Scientist: The target is a phage ABA sandwich domain-containing protein from Paenibacillus.

Target sequence: MTRDEVVAKWETLTPRERDAWVAEVAFGKTVERERRPNGSISVFTDVGIRQALPYYTTDISAAWAVVNTSDRFDIGGFGGDVTASLGHPGWYVSAPTAPEAICLAALIARITKE

Starting minibinder: SLPEESEEERADREERIISRVLDLLYAVVLNGDEEARKELKELLVEVKRENPGAYEDAVELLRRQKEHPKALRVGKEIEEEVEAAN

The predicted pose of the binder on its target:
């Protein structure tokens, strides 16, 4: 996928679908959505323990785990937006919040990496 | 009266509660995090009182950790402590 294709897909996803995509691409997890009597929950298994799908794209503490998948990162603010670059590309993405910028930058870096 | 929570807002809030239960269990089991253990017990006491449906869903998830004996034991111990507190 190209950078533009990653961005286009991202814009079609709900926040929880974005979170699942981050877990799959950045952490290699298989996310399942479980139906329960009183609601649904997204989960994956880590070290034999069922773990809830983190809110990577909306919670800054969860997004920081995404930052930690890269040897190199740059996060900044510009004009009310947040910019982020993860990995080797000197390219920045821009998003309204830091968790979104971090996660989109990680997806681009991982998916477009050759 | 206050505006009612939509079904989507309720489902999201309940998913966040249950997700936090699993996150705290993970921290207790993998890191021996005693503060996470205390927080998990306090959260479940509150959830049992304020949202019994979410409590039942959370307890079911604790009971389904059977592929990890330590996680199952910790979940059972905390469930018993919560039941004793109420």
């Amino acid at each position: 996928m190209t950078r533009d294709e990653v961005v286009a897909k991202w814009e079609t996803l709900t926040p929880r679908e974005r979170d699942a995509w981050v877990a799959e691409v950045a952490f290699g997890k298989t996310v399942e959505r479980e139906r329960r009597p009183n609601g649904s929950i997204s989960v994956f298994t880590d070290v034999g323990i069922r773990q809830a799908l983190p809110y990577y794209t909306t919670d800054i503490s969860a997004a920081w785990a995404v930052v930690n998948t890269s040897d190199r990162f740059d996060i900044g603010g510009f004009g009310g937006d947040v910019t982020a670059s993860l990995g080797h590309p000197g390219w920045y993405v821009s998003a309204p919040t830091a968790p979104e910028a971090i996660c989109l930058a990680a997806l681009i870096a991982r998916i477009t990496k050759e | 009266s206050l505006p009612e929570e939509s079904e989507e807002e309720r489902a999201d809030r309940e998913e966040r509660i249950i997700s936090r239960v699993l996150d705290l269990l993970y921290a207790v089991v993998l890191n021996g995090d005693e503060e996470a253990r205390k927080e998990l017990k306090e959260l479940l006491v509150e959830v049992k009182r304020e949202n019994p449906g979410a409590y039942e869903d959370a307890v079911e998830l604790l009971r389904r950790q059977k592929e990890h004996p330590k996680a199952l034991r910790v979940g059972k111990e905390i469930e018993e402590e919560v039941e004793a507190a109420n």

All structures and binding effects here are computational predictions, not experimental measurements.

I'm worried that L61K in the binder might wreck binding. Should I be?

Colleague: Yes, binding is predicted to worsen sharply. L61, on helix 3, lightly brushes the target's E34, R36 and I41. The mutant has no reliable bound model, so I can only infer that a positive charge is unwelcome beside the target's R36.

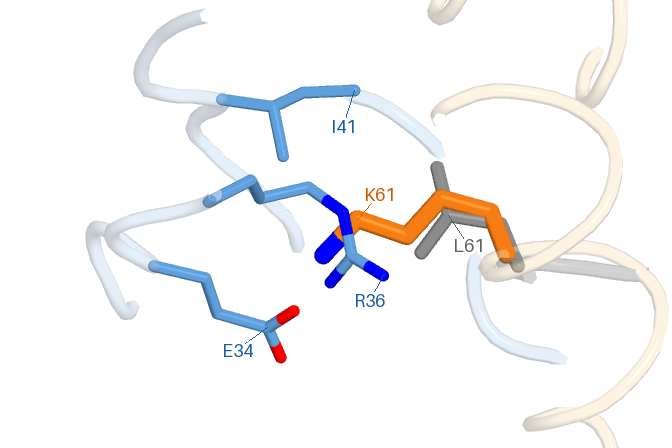
L61K overlaid on the earlier design's pose, with the old side chain gray, the new one orange and target residues E34, R36 and I41 blue. Here and below, any dashes link polar atoms that lie close in one sampled model; the text counts only contacts that most of the models share.

Scientist: Would the H68W mutant outcompete the starting design?

Colleague: No, it is expected to lose badly. H68 sits in a loop and rests against the target's G48 and I49. With tryptophan, the binder cannot be placed with confidence; perhaps the larger ring doesn't fit so near the target's backbone.

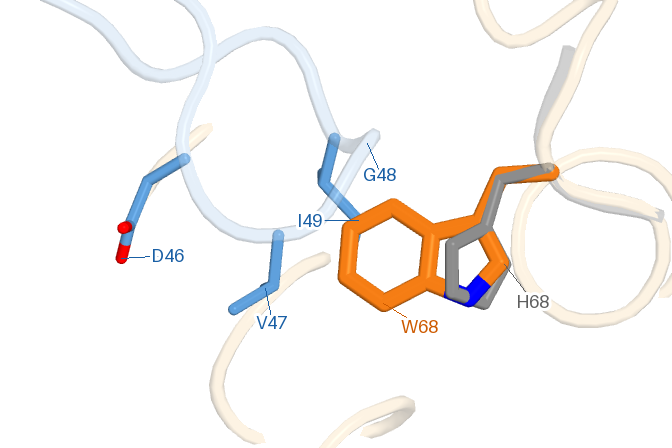
H68W overlaid on the earlier pose, with target residues D46, V47, G48 and I49.

Scientist: Is the S19M mutant a poorer binder than the start?

Colleague: Yes, a far poorer one in the predictions. S19, on helix 1, grazes the target's I41, A52 and Y55. Methionine may need more room than this spot offers, though there is no dependable complex to confirm it.

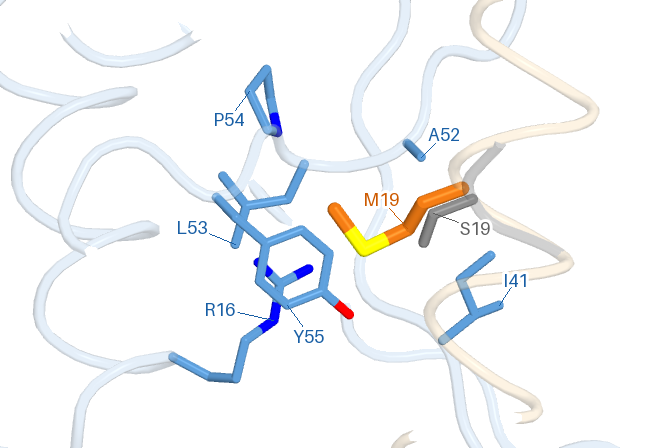
S19M overlaid on the earlier pose, with target residues including I41, A52 and Y55.

Scientist: How should D12I rank against the start?

Colleague: Below it in predicted binding. D12, on helix 1, makes only glancing contact with the target's Y55. Isoleucine swaps a charge for a branched hydrocarbon, but the mutant's placement is uncertain, and that faint contact doesn't explain the loss.

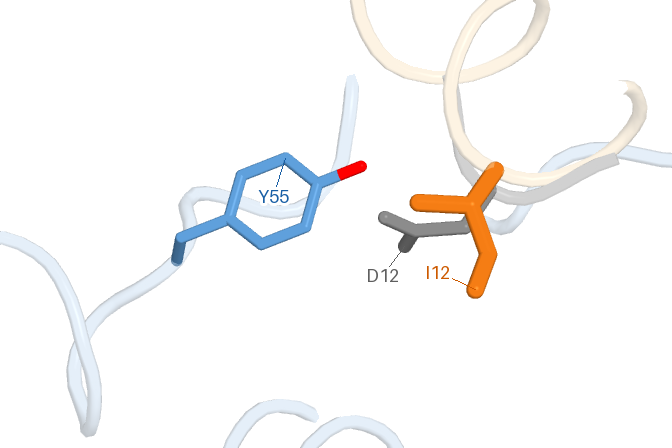
D12I beside target residue Y55.

Scientist: Does R16T in the binder favour binding or disfavour it?

Colleague: It strongly disfavours it, as modelled. The binder's R16, on helix 1, lies against the target's Y55. No trustworthy arrangement emerges for the mutant, but threonine presumably lacks the reach and positive charge that let arginine pair with an aromatic ring. The start remains the best design so far.

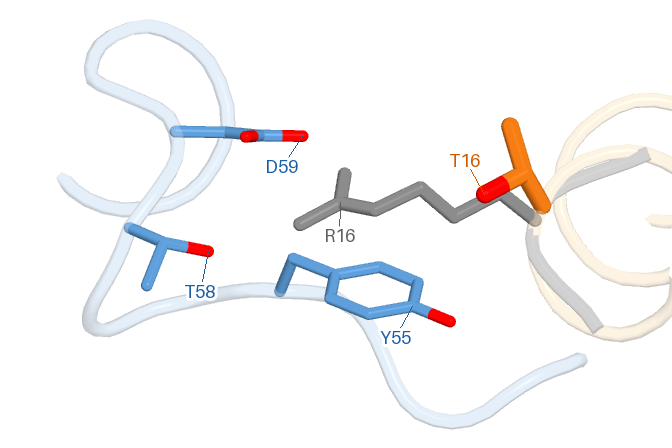
R16T overlaid on the earlier pose, with target residues Y55, T58 and D59.

Scientist: I'm tempted to drop G53T from the panel. Would I miss a better binder?

Colleague: Yes, keep it; it is predicted to bind better. G53, on helix 3, hydrogen-bonds through its backbone to the target's N38, whereas threonine packs against that residue. The added surface may outweigh two losses: binder Y26 leaves target D46, and binder Q65 loses its hydrogen bond to the backbone of target R50. G53T is carried forward.

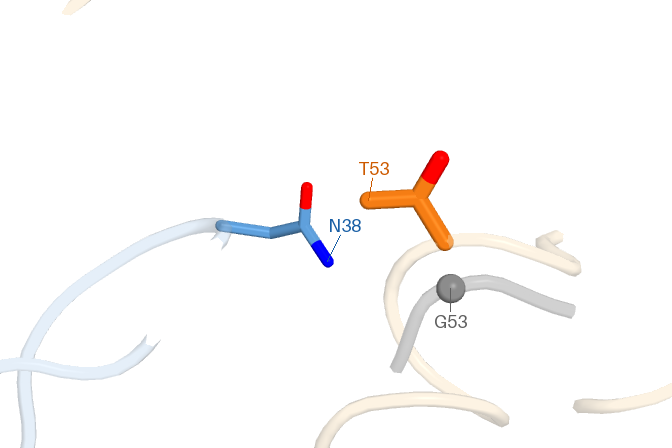
G53T beside target residue N38.

Scientist: Should I worry that adding R64E might wreck binding?

Colleague: No, it is expected to enhance it. R64, on helix 3, only skims the target's R50, and in the starting design it sat near the like charge of target R36. Glutamate forms salt bridges with both arginines, so matching this positive patch is the likely benefit. The best design so far becomes G53T/R64E.

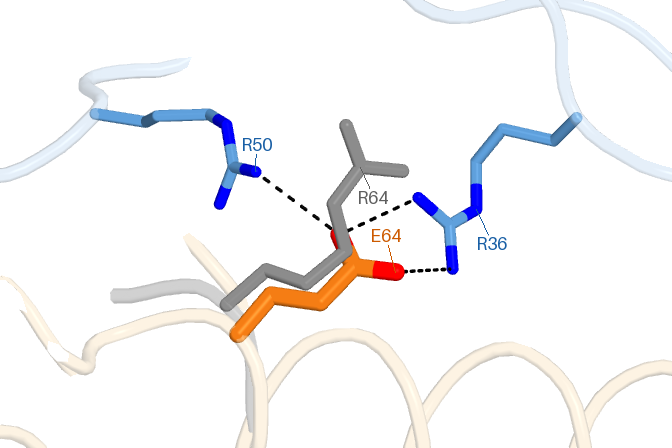
R64E with target residues R36 and R50.

Scientist: Would a mutant adding Y26V/E64D outcompete that design?

Colleague: Yes, the predictions suggest it would. On helix 1, valine keeps the tyrosine's contact with target Q51 but gives up I49. D64 still bridges the target's R36 and R50 and adds a backbone hydrogen bond to R50, although it lies near the negative E34 of the target.

Elsewhere, binder T53, E56 and D57 gain hydrogen bonds to target N38, while binder R10 loses its own. Binder L22 also leaves target I41, and binder D57 loses a salt bridge to target R36. A rearranged grip on the N38 loop may help, but neither substitution can be credited alone. Both are carried forward.

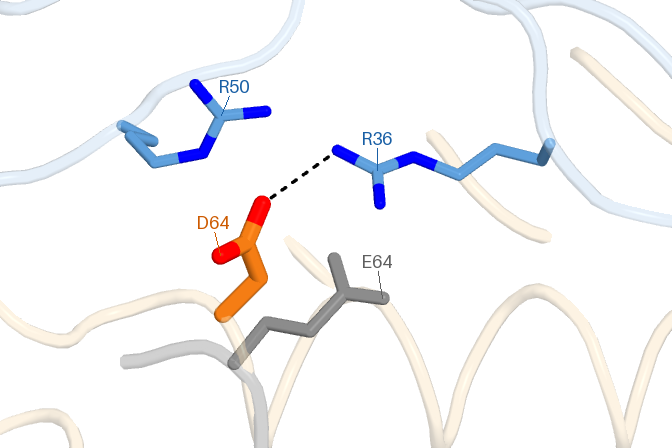
E64D with target residues R36 and R50.

Scientist: Is the R16H/D57N mutant a poorer binder than the best design so far?

Colleague: Yes, it is computed to be much poorer. Histidine still meets the target's Y55 but lacks the arginine's hydrogen bond to T58 and salt bridge to D59. On helix 3, D57 nestles against target R36 and N38, hydrogen-bonding to the N38 side chain and the backbones of N38 and G39. Neutral asparagine retains only the N38 backbone bond.

Binder T53 and E56 lose their bonds to N38 too, and binder E60 leaves target P37. Both sites give up contacts, so I can't apportion the blame.

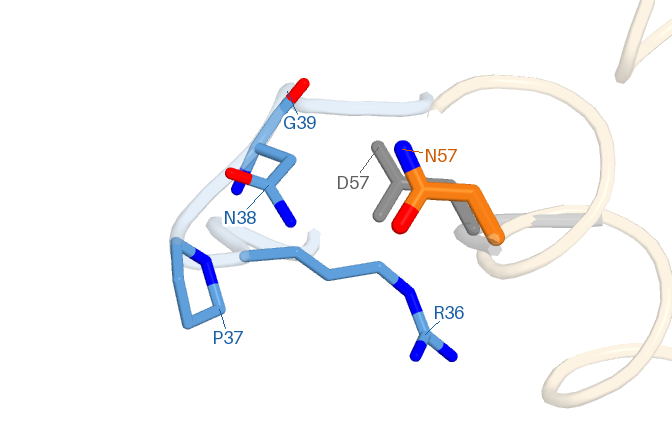
D57N with target residues R36, P37, N38 and G39.

Scientist: Where should S19M/E60D rank against the best design so far?

Colleague: Below it, by prediction. M19 presses against the target's I41, A52 and Y55. On helix 3, D60 keeps the glutamate's salt bridge to target R36 and contact with P37, adding a backbone hydrogen bond to R36. Binder L22 and V26 also pick up target R50 and I49, respectively.

However, hydrogen bonds disappear from binder T53, D57 and Q65 to target N38, G39 and R50, respectively. Since S19M also fared poorly alone, its bulk may be shifting the binder at the expense of those bonds.

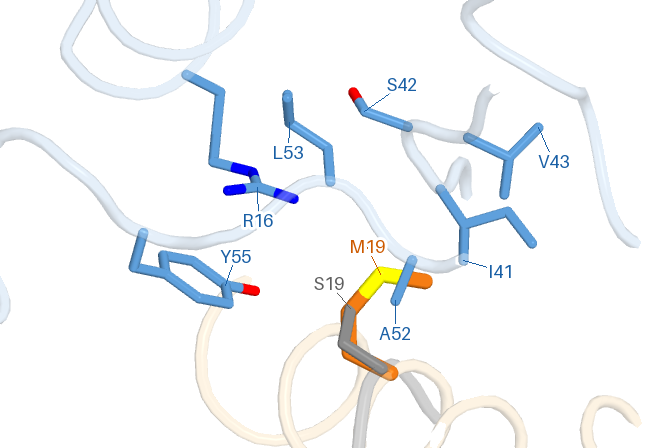
S19M with target residues including I41, A52 and Y55.

Scientist: Does T53G/E60G favour binding or disfavour it?

Colleague: It favours it in the modelling. Position 53 returns to glycine, keeping the backbone hydrogen bond to target N38 without the threonine's packing. G60 gives up the salt bridge to target R36 and the contact with P37, and binder D64 loses its backbone bond to target R50.

These losses don't explain the gain, particularly as glycine usually destabilises helices. Both substitutions are kept, so the best design so far is Y26V/E60G/R64D relative to the start.

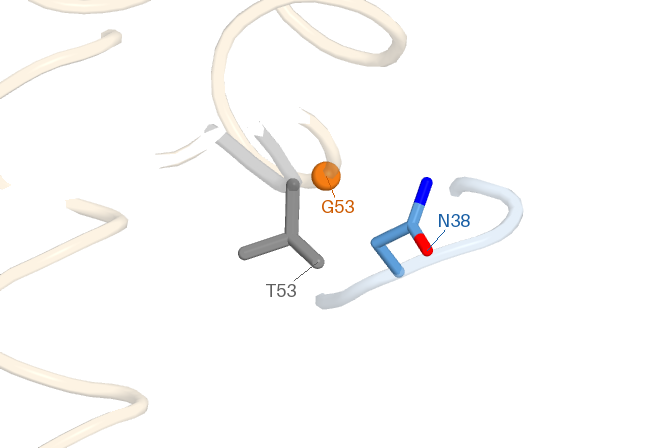
T53G beside target residue N38.

Scientist: If I drop L22F from the panel, am I missing a better binder?

Colleague: No, drop it; predicted binding declines. L22, on helix 1, sits against target A52, while phenylalanine meets Q51 instead. Binder D12 and E15 gain contacts with target Y55, and binder S19 bonds to the backbone of target L53. But binder R16 loses its salt bridge to target D59, and binder V26 and L30 leave target Q51 and I49, respectively. The larger ring seems to reseat the helix less favourably.

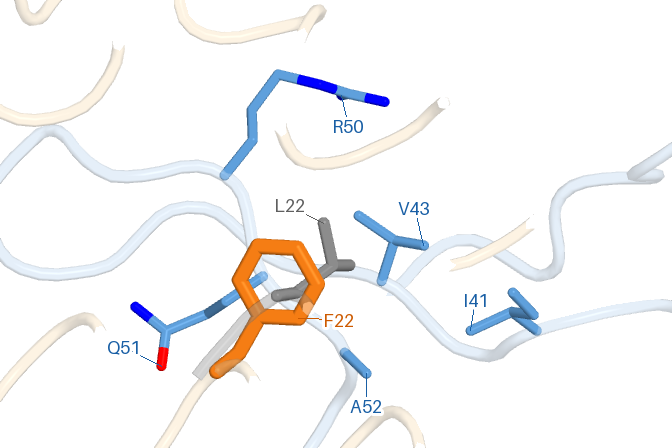
L22F with target residues I41, V43, R50, Q51 and A52.

Scientist: I'm worried D57S might damage binding. Should I be?

Colleague: Yes, binding is predicted to weaken. Serine hardly reaches the target's R36, P37 and N38, so the aspartate's hydrogen bonds to N38 and G39 vanish. Binder E56 lets go of N38 as well. This single substitution suggests that D57 anchors that target loop.

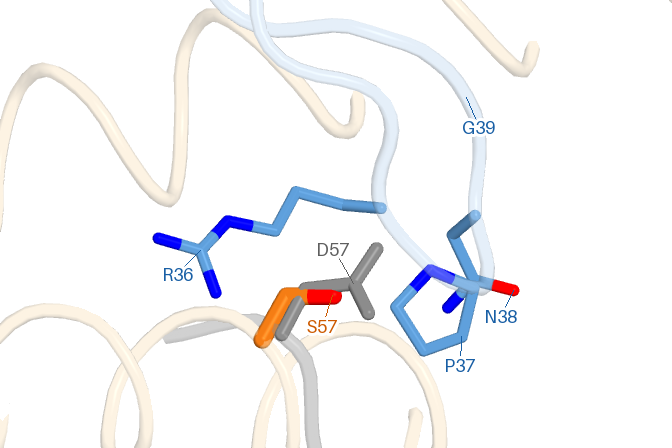
D57S with target residues R36, P37, N38 and G39.

Scientist: Would the E56S/D64L mutant outcompete the best design so far?

Colleague: No, it is expected to lose. On helix 3, the short S56 misses the hydrogen bond to target N38, and uncharged L64 cannot form the salt bridge to target R36. Binder R16 also loses its links to target T58 and D59. Either substitution could be responsible, or both.

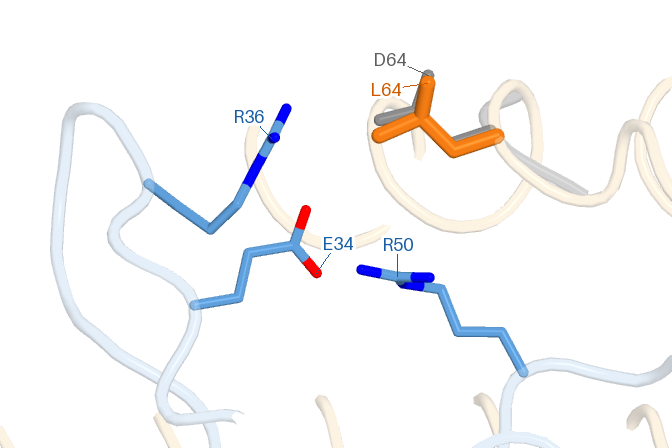
D64L with target residues E34, R36 and R50.

Scientist: Is the L61Q mutant a poorer binder?

Colleague: Yes, poorer as computed. In the best design so far, L61 lies against the target's R36 and I41. Glutamine trades that for a hydrogen bond to target E34, while binder D64 gains contact with target R50 and binder E56 loses its bond to target N38. Taken with L61K, this suggests the position prefers a nonpolar side chain.

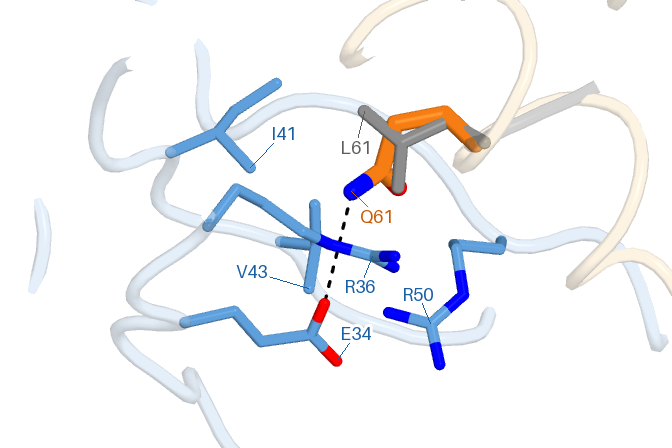
L61Q with target residues E34, R36, I41, V43 and R50.

Scientist: How should S1N rank against the best design so far?

Colleague: About level in predicted binding. Neither serine nor asparagine at the binder's N-terminus makes lasting contact with the target, which fits that result. The substitution isn't kept.

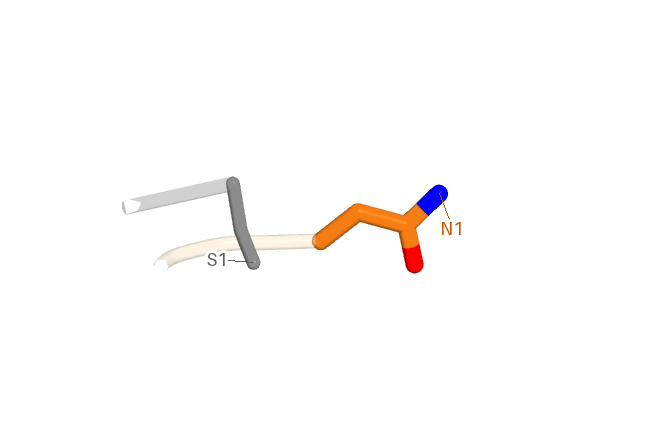
S1N, with no target residue near enough to be drawn.

Scientist: Does D64Y help binding or hinder it?

Colleague: It is predicted to hinder it. Tyrosine leans on the target's R50 and removes the like charge near E34, but sacrifices the salt bridge to R36. Charge pairing appears to be worth more here than aromatic packing.

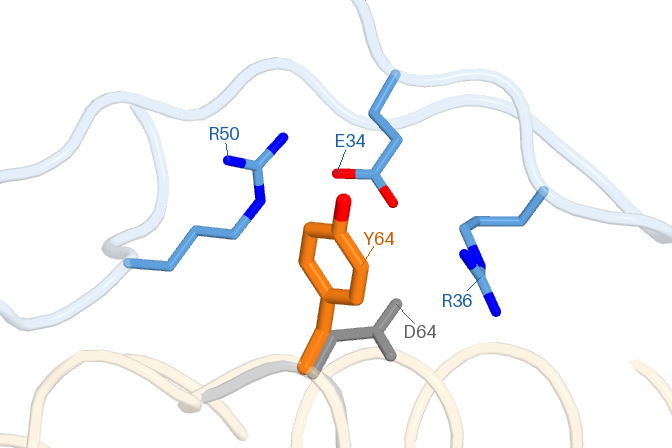
D64Y with target residues E34, R36 and R50.

Scientist: I'm tempted to leave out L30M/D64E. Would that mean missing a better binder?

Colleague: No, it is expected to bind about the same. On helix 1, methionine covers the target's V47 and I49 just as leucine does. E64 keeps the salt bridge to target R36 and adds one to R50, but remains near target E34. Both substitutions preserve the local chemistry, which may explain the tie, and neither is carried forward.

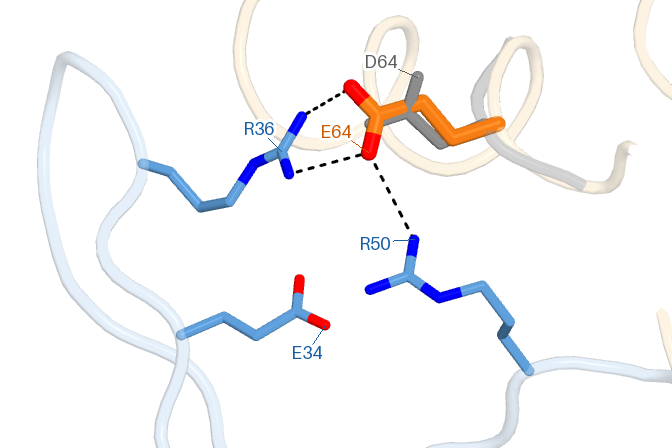
D64E with target residues E34, R36 and R50.

Scientist: Which design is best overall?

Colleague: The one carrying Y26V/E60G/R64D. It is predicted to bind far better than the start, and its interface is modelled with confidence.

Final sequence: SLPEESEEERADREERIISRVLDLLVAVVLNGDEEARKELKELLVEVKRENPGAYEDAVGLLRDQKEHPKALRVGKEIEEEVEAAN

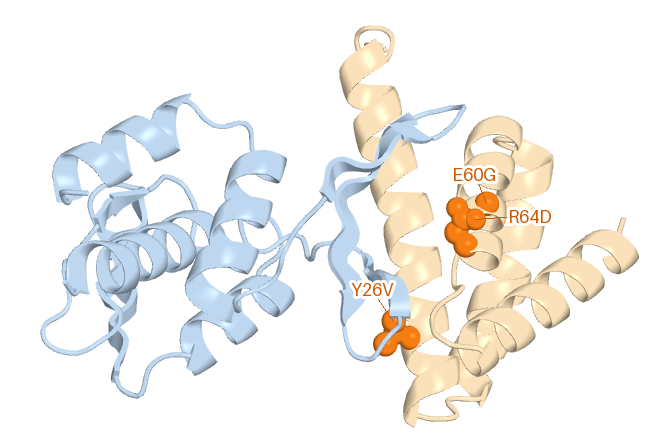
The whole final complex, with the target pale blue, the binder pale orange and the side chains that differ from the start as orange spheres.

Scientist: So what does this target want from a binder?

Colleague: On helix 1, the predictions favour a nonpolar face, with I18, L22, V26, V29 and L30 lying along the target's I41, A52, Q51, I49 and V47. Beside it, a long, positive R16 reaches target Y55, T58 and D59. The binder's acidic E15 pairs with target R16 and R33, though no mutant tests it.

On helix 3, they favour aspartate at 57 to hold the target's N38 loop, supported by binder E56 and the G53 backbone. They also favour leucine at 61 against target R36 and I41, and an acid at 64 facing target R36 and R50. The acid at binder position 60 seems dispensable, at least alongside G53. In the following loop, binder Q65 and H68 cover the target stretch from G48 to R50.

The predictions argue against extra bulk at binder positions 19, 22 and 68, shorter side chains at 16, polar ones at 61, isoleucine at 12, and removing the acid at 57 or 64.